The target is a putative pre-16S rRNA nuclease from Pseudomonadota.

Target sequence: MPEVSKPRTVLAFDFGARRIGVAIGQDITGTGTPLGIINNYNGLIDHDAIEAILKEWQPTIIVVGIPRHTDGSISKMQKEVESFIKELQRYKLNIQTVDERYTSIEAKNVLKLARISGTRGRISKEMIDSAAAVLIAERYLSSN

Starting binder sequence: SEIERLERKRDLLSFQMAYVAIRAEQFRQHQRDNGPTDDIREKLRVLAGIYNDALRQYNRVEARLAELQ

Computed backbone of the complex, before any changes:
């Protein structure tokens, strides 16, 4: 019978003011599964959408990408991400962050994956945002 | 609306299947280049399960959309 702890499933977010990219990451594969986006209305987080994902996937860890400036200063976007993280505390899951600063090669890979995922190269903003969330999930899994 | 929700889910499932298939092919290519391992077999088994679950959902969404339209 299985004797090791259950492989972790992580829920990853690429936060944006209007759209949040979403992906699930799984330990077994070390890969992410893009889940699309959550639309934010009037700056309000759509918690019903998040709860539906939590119910379906039962992740044990939430991972949020944090876009830091290369000089270490705190951007407006970083403050908004931190506010988003505070809202996620209601779900009572372990919340971890991933630094997005060193992602030029990974950004190229996200764009490549988003382009390849379309059969004729059609790439939607939803696919791009969700692919970015996949990158966040995979970066967390490779480092933890 | 229910139709709009289902259309979004269908599109996302299609993207999900395409992405999983790409990752599975990357592991298959690694296997061809370096030989099979139990680790790669397990990754491929898991990815196949994810793909098949997405495909079942996709077909269910397609059937429901046909029913509503």
């Amino acid at each position: 019978m299985p004797e090791v702890s259950k492989p972790r499933t992580v829920l990853a977010f690429d936060f944006g003011a209007r759209r949040i990219g979403v992906a699930i990451g799984q330990d077994i594969t070390g890969t992410g599964t893009p889940l699309g986006i959550i639309n934010n209305y009037n700056g309000l987080i759509d918690h019903d959408a998040i709860e539906a994902i939590l119910k379906e996937w039962q992740p044990t860890i939430i991972v949020v990408g944090i876009p830091r400036h290369t000089d270490g200063s705190i951007s407006k976007m970083q403050k908004e991400v931190e506010s988003f993280i505070k809202e996620l505390q209601r779900y009572k899951l372990n919340i971890q962050t991933v630094d997005e600063r060193y992602t030029s090669i990974e950004a190229k890979n996200v764009l490549k994956l988003a382009r390849i995922s379309g059969t004729r190269g059609r790439i939607s903003k939803e696919m791009i945002d969700s692919a970015a969330a996949v990158l966040i999930a995979e970066r967390y899994l490779s480092s933890n | 609306s229910e139709i709009e929700r289902l259309e979004r889910k269908r599109d996302l499932l299609s993207f999900q299947m395409a992405y999983v298939a790409i990752r599975a092919e990357q592991f298959r290519q690694h296997q061809r280049d370096n030989g099979p391992t139990d680790d790669i077999r397990e990754k491929l088994r898991v990815l196949a399960g994810i793909y098949n679950d997405a495909l079942r959902q996709y077909n269910r969404v397609e059937a429901r959309l046909a029913e509503l339209q």

All structures and substitution effects here are computational predictions, with no experimental measurement behind them.

## Variant 1

With the starting minibinder as the baseline, what does Y19F/F27Y/V46K do?

Result: Predicted binding is much weaker. In the baseline, binder Y19 hydrogen-bonds to target E138, F27 rests on target T31, and V46 on target I28 and T29. The variant cannot be placed reliably, so its contacts offer no explanation, and it is dropped.

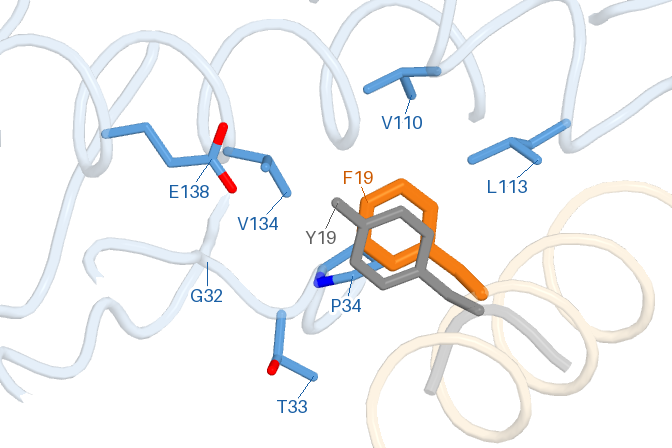
Y19F near target P34, V134 and E138, with the old side chain gray, the new one orange and target residues blue. In every panel, a dashed line is a polar contact in that particular model; the text goes by what most predictions agree on, which may be fewer bonds.

## Variant 2

What happens with Y19F/A54K?

Result: Predicted affinity rises, and this becomes the baseline. Without its hydroxyl, binder residue 19 loses the hydrogen bond to target E138 but adds V110 and A131 to its contacts with P34 and V134. Binder K54 only grazes the target, so better nonpolar packing of the ring is a plausible, though unisolated, cause.

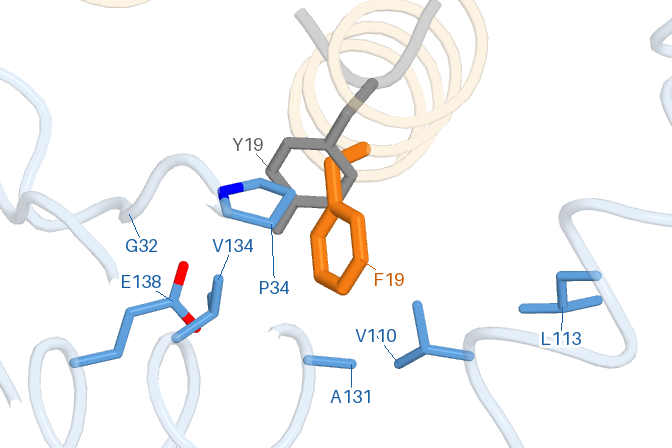
Y19F among target P34, V110, A131, V134 and E138.

## Variant 3

How does A18L/K43I/E62L fare?

Result: It is predicted to be very harmful and is discarded. Binder A18 lies against target A114, and binder K43 against target T29, while binder E62 has no lasting partner. Leucine might crowd position 18, but there is no trustworthy model of the complex to check.

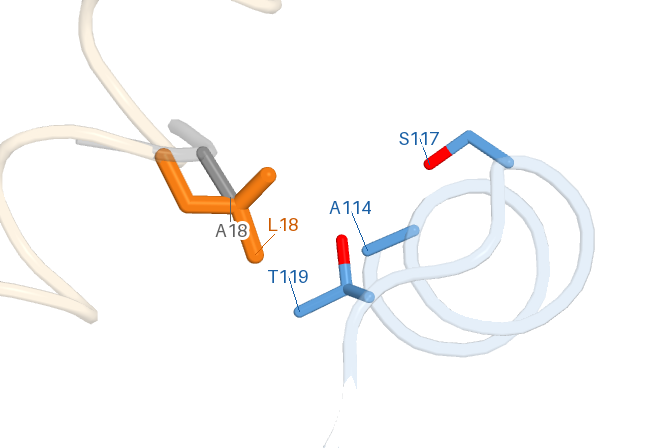
A18L beside target A114, S117 and T119.

## Variant 4

What comes of two alanine substitutions, S14A/R41A?

Result: Predicted binding is stronger, and both are kept. Binder residue 14 gives up faint contact with the target's T119 to G121 loop, and residue 41 has no stable contact before or after. Binder K43 regains a hydrogen bond to the backbone of target I28, but the local contacts do not explain the gain.

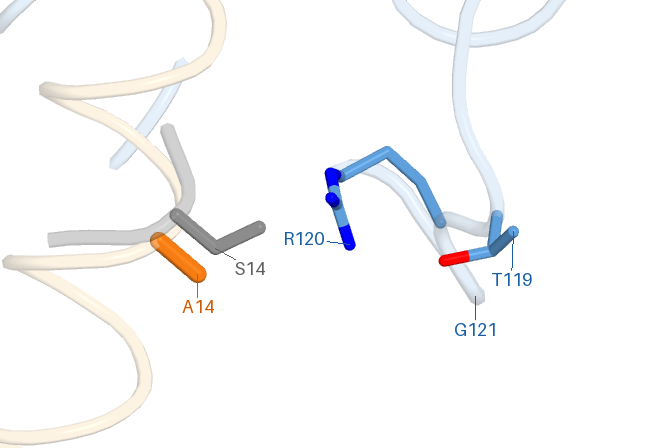
S14A next to target T119, R120 and G121.

## Variant 5

Which way does F15Y/F19I/K43A move the prediction?

Result: Predicted affinity falls sharply, so the baseline stands. The substitutions alter both binder rings that meet target P34 and remove the lysine that bonds to target I28. No dependable pose emerges, and any of the three could be responsible.

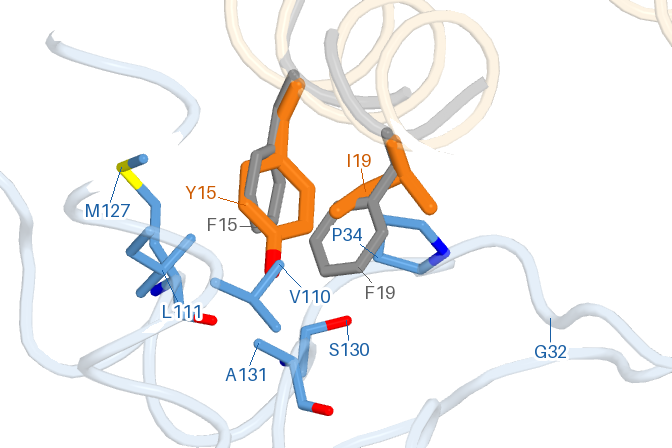
F15Y and F19I, laid onto the earlier design's pose, near target P34, V110 and M127.

## Variant 6

What should we expect from L12M/D53N/K54A?

Result: The set is predicted to strengthen binding and joins the baseline. Where binder L12 touches only target L35, the longer, flexible methionine also reaches P34, G36, E126 and M127. Binder N53 and Q57 both gain hydrogen bonds to target E56, perhaps because removing the aspartate relieves repulsion between like charges. Binder residue 54 has no stable contact either way.

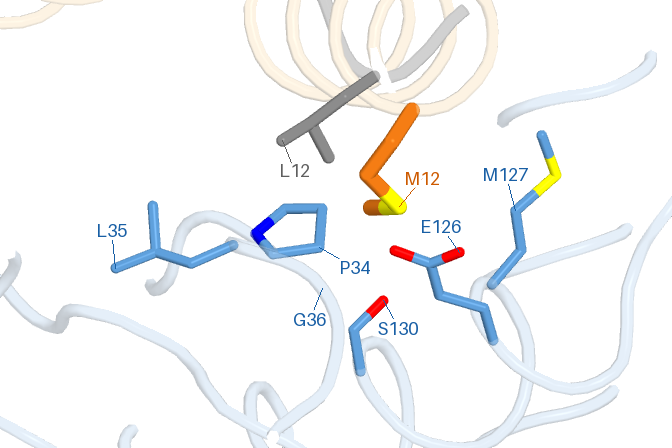
L12M with target P34, L35, G36, E126 and M127.

## Variant 7

Where does F15N/R23K/E42D lead?

Result: Predicted affinity is far lower, and nothing is carried forward. R23K and E42D preserve charge, whereas F15N puts a small polar group where a ring meets target P34, A114 and M127. That makes F15N the main suspect, although the variant has no reliable pose.

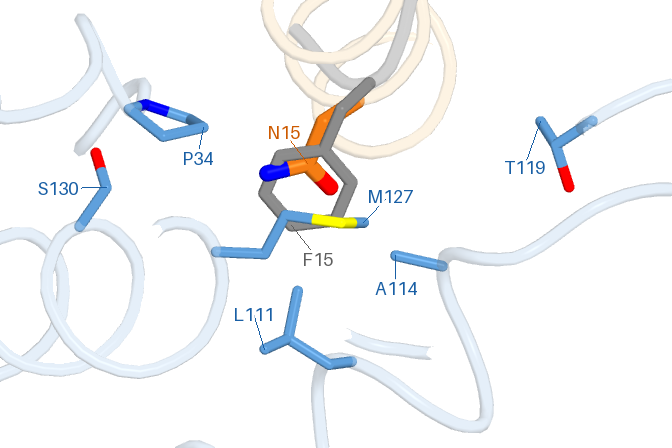
F15N near target P34, A114 and M127.

## Variant 8

What if two side chains shrink, as in V46A/I50V?

Result: The pair is predicted to be harmless but no help, and is not kept. Binder residue 46 trades packing against target I28 and T29 for a backbone hydrogen bond to Q26. Binder residue 50 retains target W57 and exchanges Q26 for T33, so gains may offset losses.

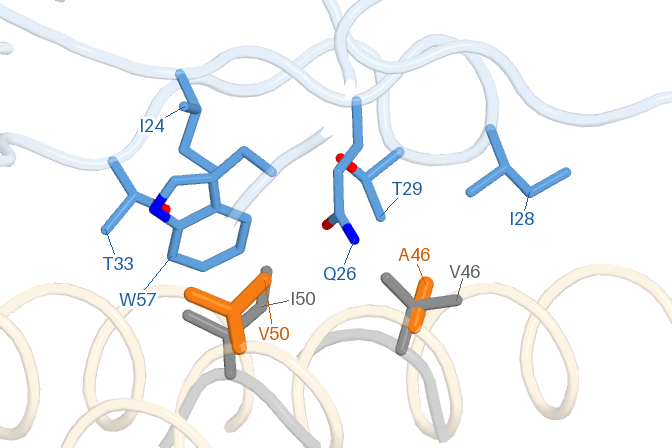
I50V and V46A facing target Q26, I28, T29, T33 and W57.

## Variant 9

How does the design respond to F15A/Q16M?

Result: Predicted binding is far weaker, leaving the baseline unchanged. Binder A15 only brushes target P34 and M127, which the phenyl ring covers in the baseline. Binder M16 stays against target T33 but cannot donate glutamine's hydrogen bond to the P34 backbone. Either loss could matter.

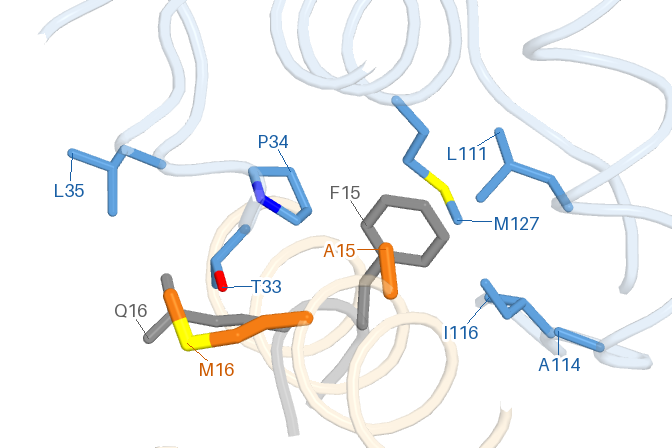
F15A and Q16M beside target T33, P34 and M127.

## Variant 10

And what of F15I/Q16F/A18L?

Result: These are predicted to weaken binding greatly and are set aside. The binder loses its ring at 15 and its side-chain hydrogen-bond donor at 16, while gaining bulk at 18. Without a credible pose, the cause stays open.

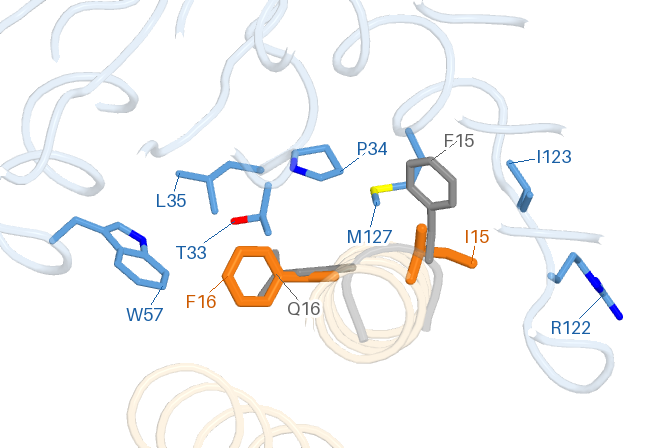
F15I and Q16F near target T33, P34, L35 and M127.

## Variant 11

What is the effect of M12R/F19Y?

Result: Predicted affinity is about the same, and the baseline stays. Binder R12 keeps only target L35 and G36 of methionine's partners, while binder Y19 holds target P34, V110 and V134 and adds L111. Position 19 seems to accept either ring, which cautions against crediting Y19F alone in variant 2.

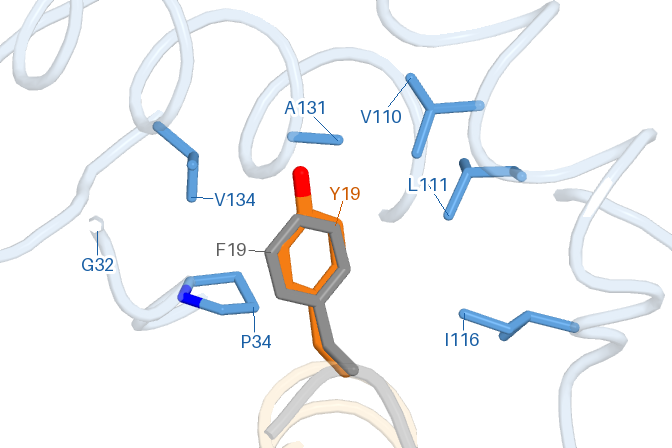
F19Y among target P34, V110, L111 and V134.

## Variant 12

What follows from F19I/F27Y/H30F?

Result: Predicted affinity falls steeply, and the variant is dropped. Binder I19 no longer reaches target V134, and binder Y27 swaps packing against target T31 for a hydrogen bond to the T29 backbone. Binder residue 30 has no lasting contact in either form, so the lost packing is the likelier cost.

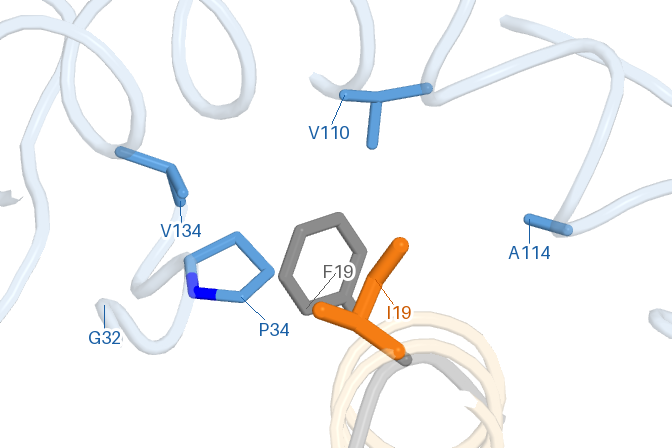
F19I with target P34, V110 and V134.

## Variant 13

How does M12V/F15Y/F19G compare with the baseline?

Result: It is predicted to be severely harmful and is not kept. The binder shifts, all three positions lose their hold on the target around P34, and the second helix loses contacts with target I28 and W57. These three residues probably anchor the binder together, and glycine may also destabilize their helix.

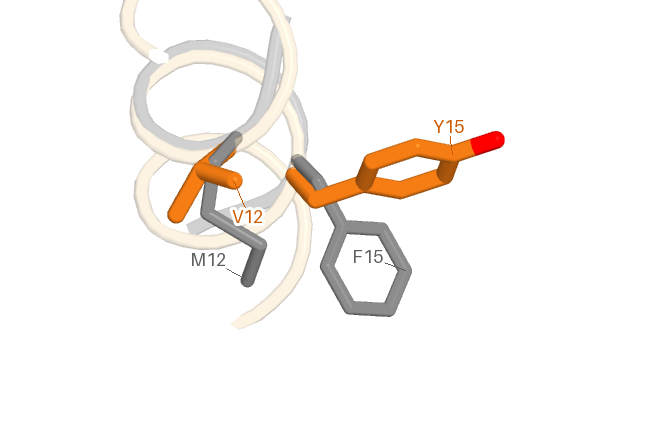
F15Y and M12V, with the old binder laid onto the new pose and no target residue close enough to draw.

## Variant 14

What do the larger aromatics of F15Y/F27W do?

Result: Predicted binding is weaker, so both phenylalanines stay. Binder Y15 retains target P34, A114 and M127 and adds S117, while binder W27 loses target T31. The cost could come from that loss or from placing a hydroxyl in largely nonpolar surroundings.

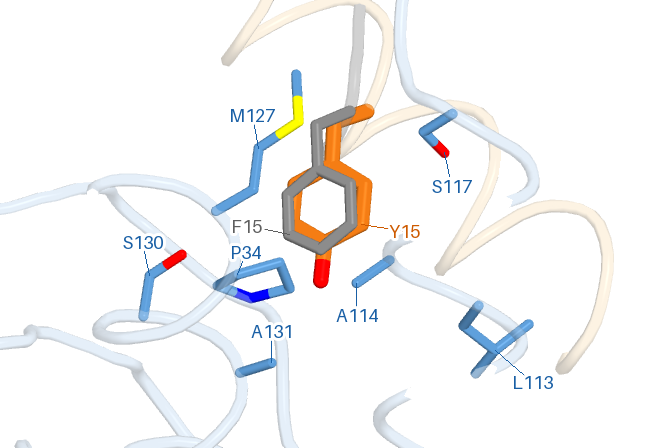
F15Y among target P34, A114, S117 and M127.

## Variant 15

What about F15I/A18L/I50L, which keeps all three positions nonpolar?

Result: Predicted affinity is much lower, and the baseline holds. Binder I15 retains only target M127, binder L18 scarcely meets target A114, and binder L50 loses target Q26. Both hydrogen bonds to target E56 also disappear. Shape appears to matter as well as hydrophobicity.

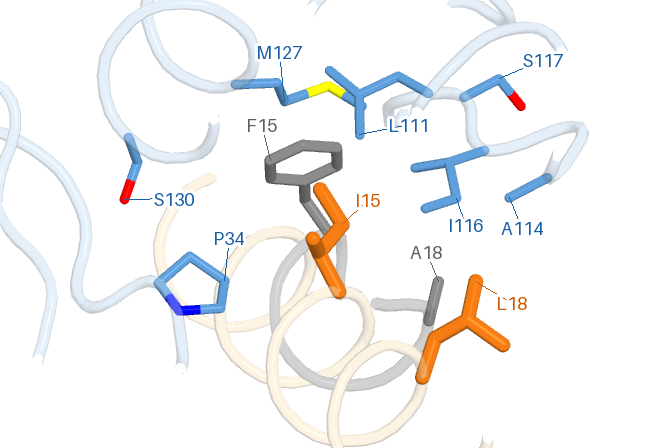
F15I and A18L near target P34, A114, S117 and M127.

## Variant 16

How does Q16M/I22E/I50K turn out?

Result: It is predicted to weaken binding substantially and is discarded. Binder M16 again lacks the hydrogen bond to target P34, and binder E22 brings a charge against nonpolar target A114 and I116. Binder K50 gains hydrogen bonds to target Q26 and T33, but these may not repay the cost of partly burying charges.

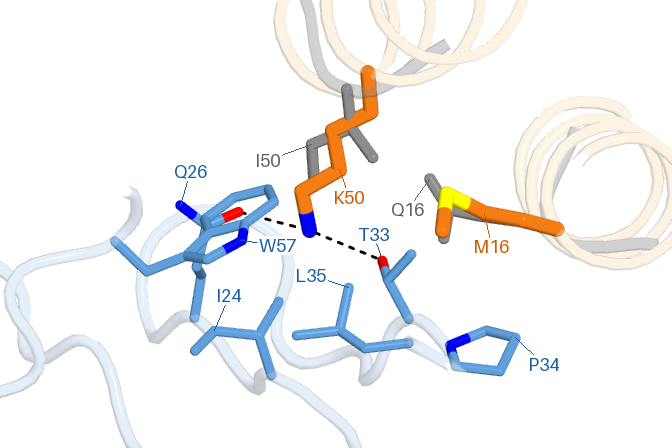
I50K and Q16M with target Q26, T33, P34 and W57.

## Variant 17

What difference, if any, does K9R/R23Y/Q31E make?

Result: Predicted binding is essentially unchanged, and the baseline remains. Binder Y23 still rests on target T31 and replaces the salt bridge to E138 with a hydrogen bond, suggesting that the charge is dispensable. Binder positions 9 and 31 make no stable contact before or after.

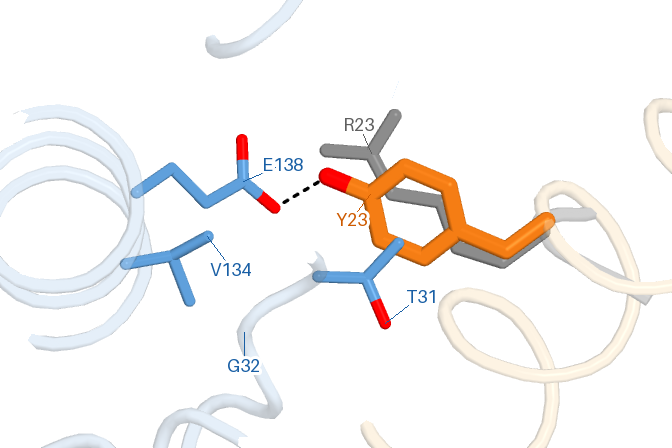
R23Y beside target T31 and E138.

## Variant 18

What happens under F19I/R23F?

Result: Predicted affinity falls, and neither is kept. Binder I19 holds target P34 but loses V110 and V134, while binder F23 keeps target T31 without any bond to E138. Reduced packing at 19 echoes variant 12, though the two effects cannot be separated.

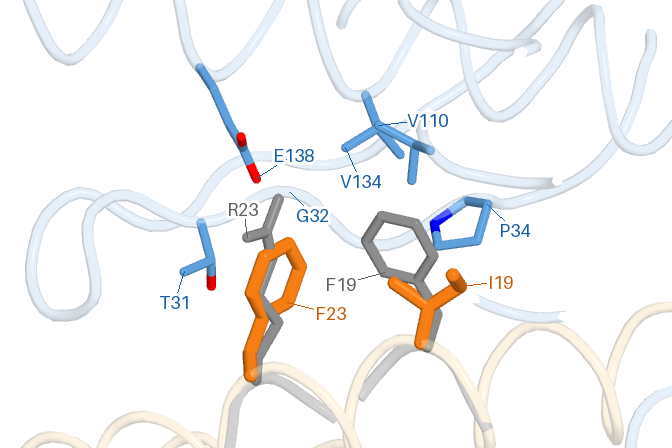
F19I and R23F near target T31, P34, V110, V134 and E138.

## Variant 19

Where does D11Q/Q16R/R23N take the design?

Result: The combination is predicted to be helpful and becomes the baseline. Binder R16 hydrogen-bonds to the backbone of both target P34 and L35, where glutamine bonds only to P34; arginine's several donors suit exposed carbonyls. Binder Q11 settles against target M127, which aspartate only skims. These gains seem to outweigh any cost at binder N23, which keeps target T31 but loses the E138 salt bridge.

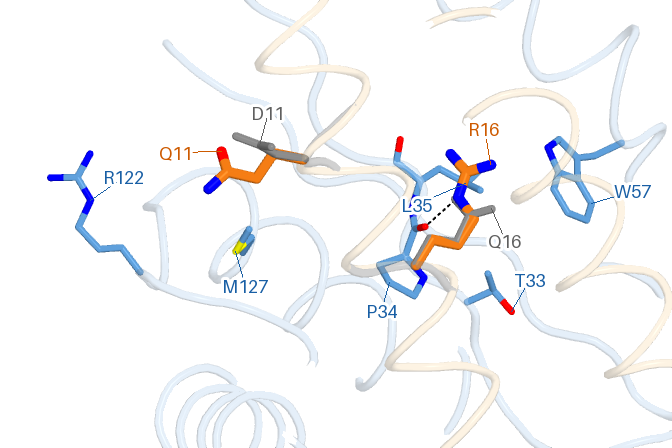
Q16R and D11Q with target T33, P34, L35 and M127.

## What the predictions favor

Variant 19 is the best design overall, with far stronger predicted binding than the start. It carries D11Q/L12M/S14A/Q16R/Y19F/R23N/R41A/D53N, position 54 having returned to alanine.

Final sequence: SEIERLERKRQMLAFRMAFVAINAEQFRQHQRDNGPTDDIAEKLRVLAGIYNNALRQYNRVEARLAELQ

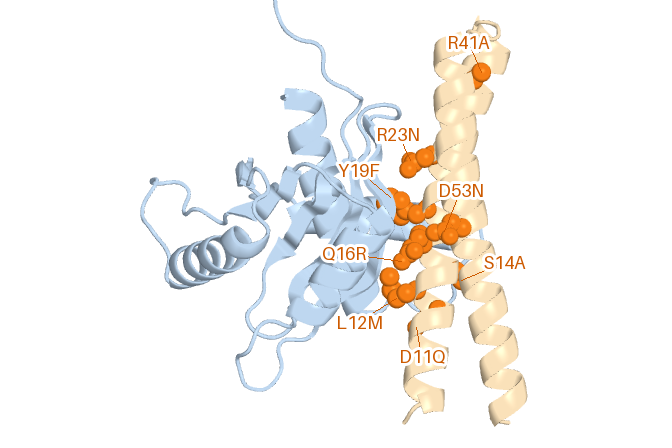
The final complex, with the target pale blue, the binder pale orange and side chains that differ from the start as orange spheres.

Because the substitutions come in groups, preferences at single positions are inferences. On the binder's first helix, the predictions favor phenylalanine at 15 and an aromatic ring at 19, together covering target P34, M127 and V134. They also favor a long side chain such as methionine at 12, a donor such as arginine at 16 for the target backbone, and phenylalanine at 27 against target T31. Binder position 23 need not be charged.

On the second helix, the favored design sets binder K43, V46 and L47 against the target's I28 and T29 loop, and a nonpolar residue at 50 against target W57. Neutral amides at binder 53 and 57 hydrogen-bond to target E56.

The predictions disfavor combinations that remove the binder's ring at 15 or 19, make 16 nonpolar, put leucine at 18, enlarge the ring at 27, or bring charges to 22 and 50.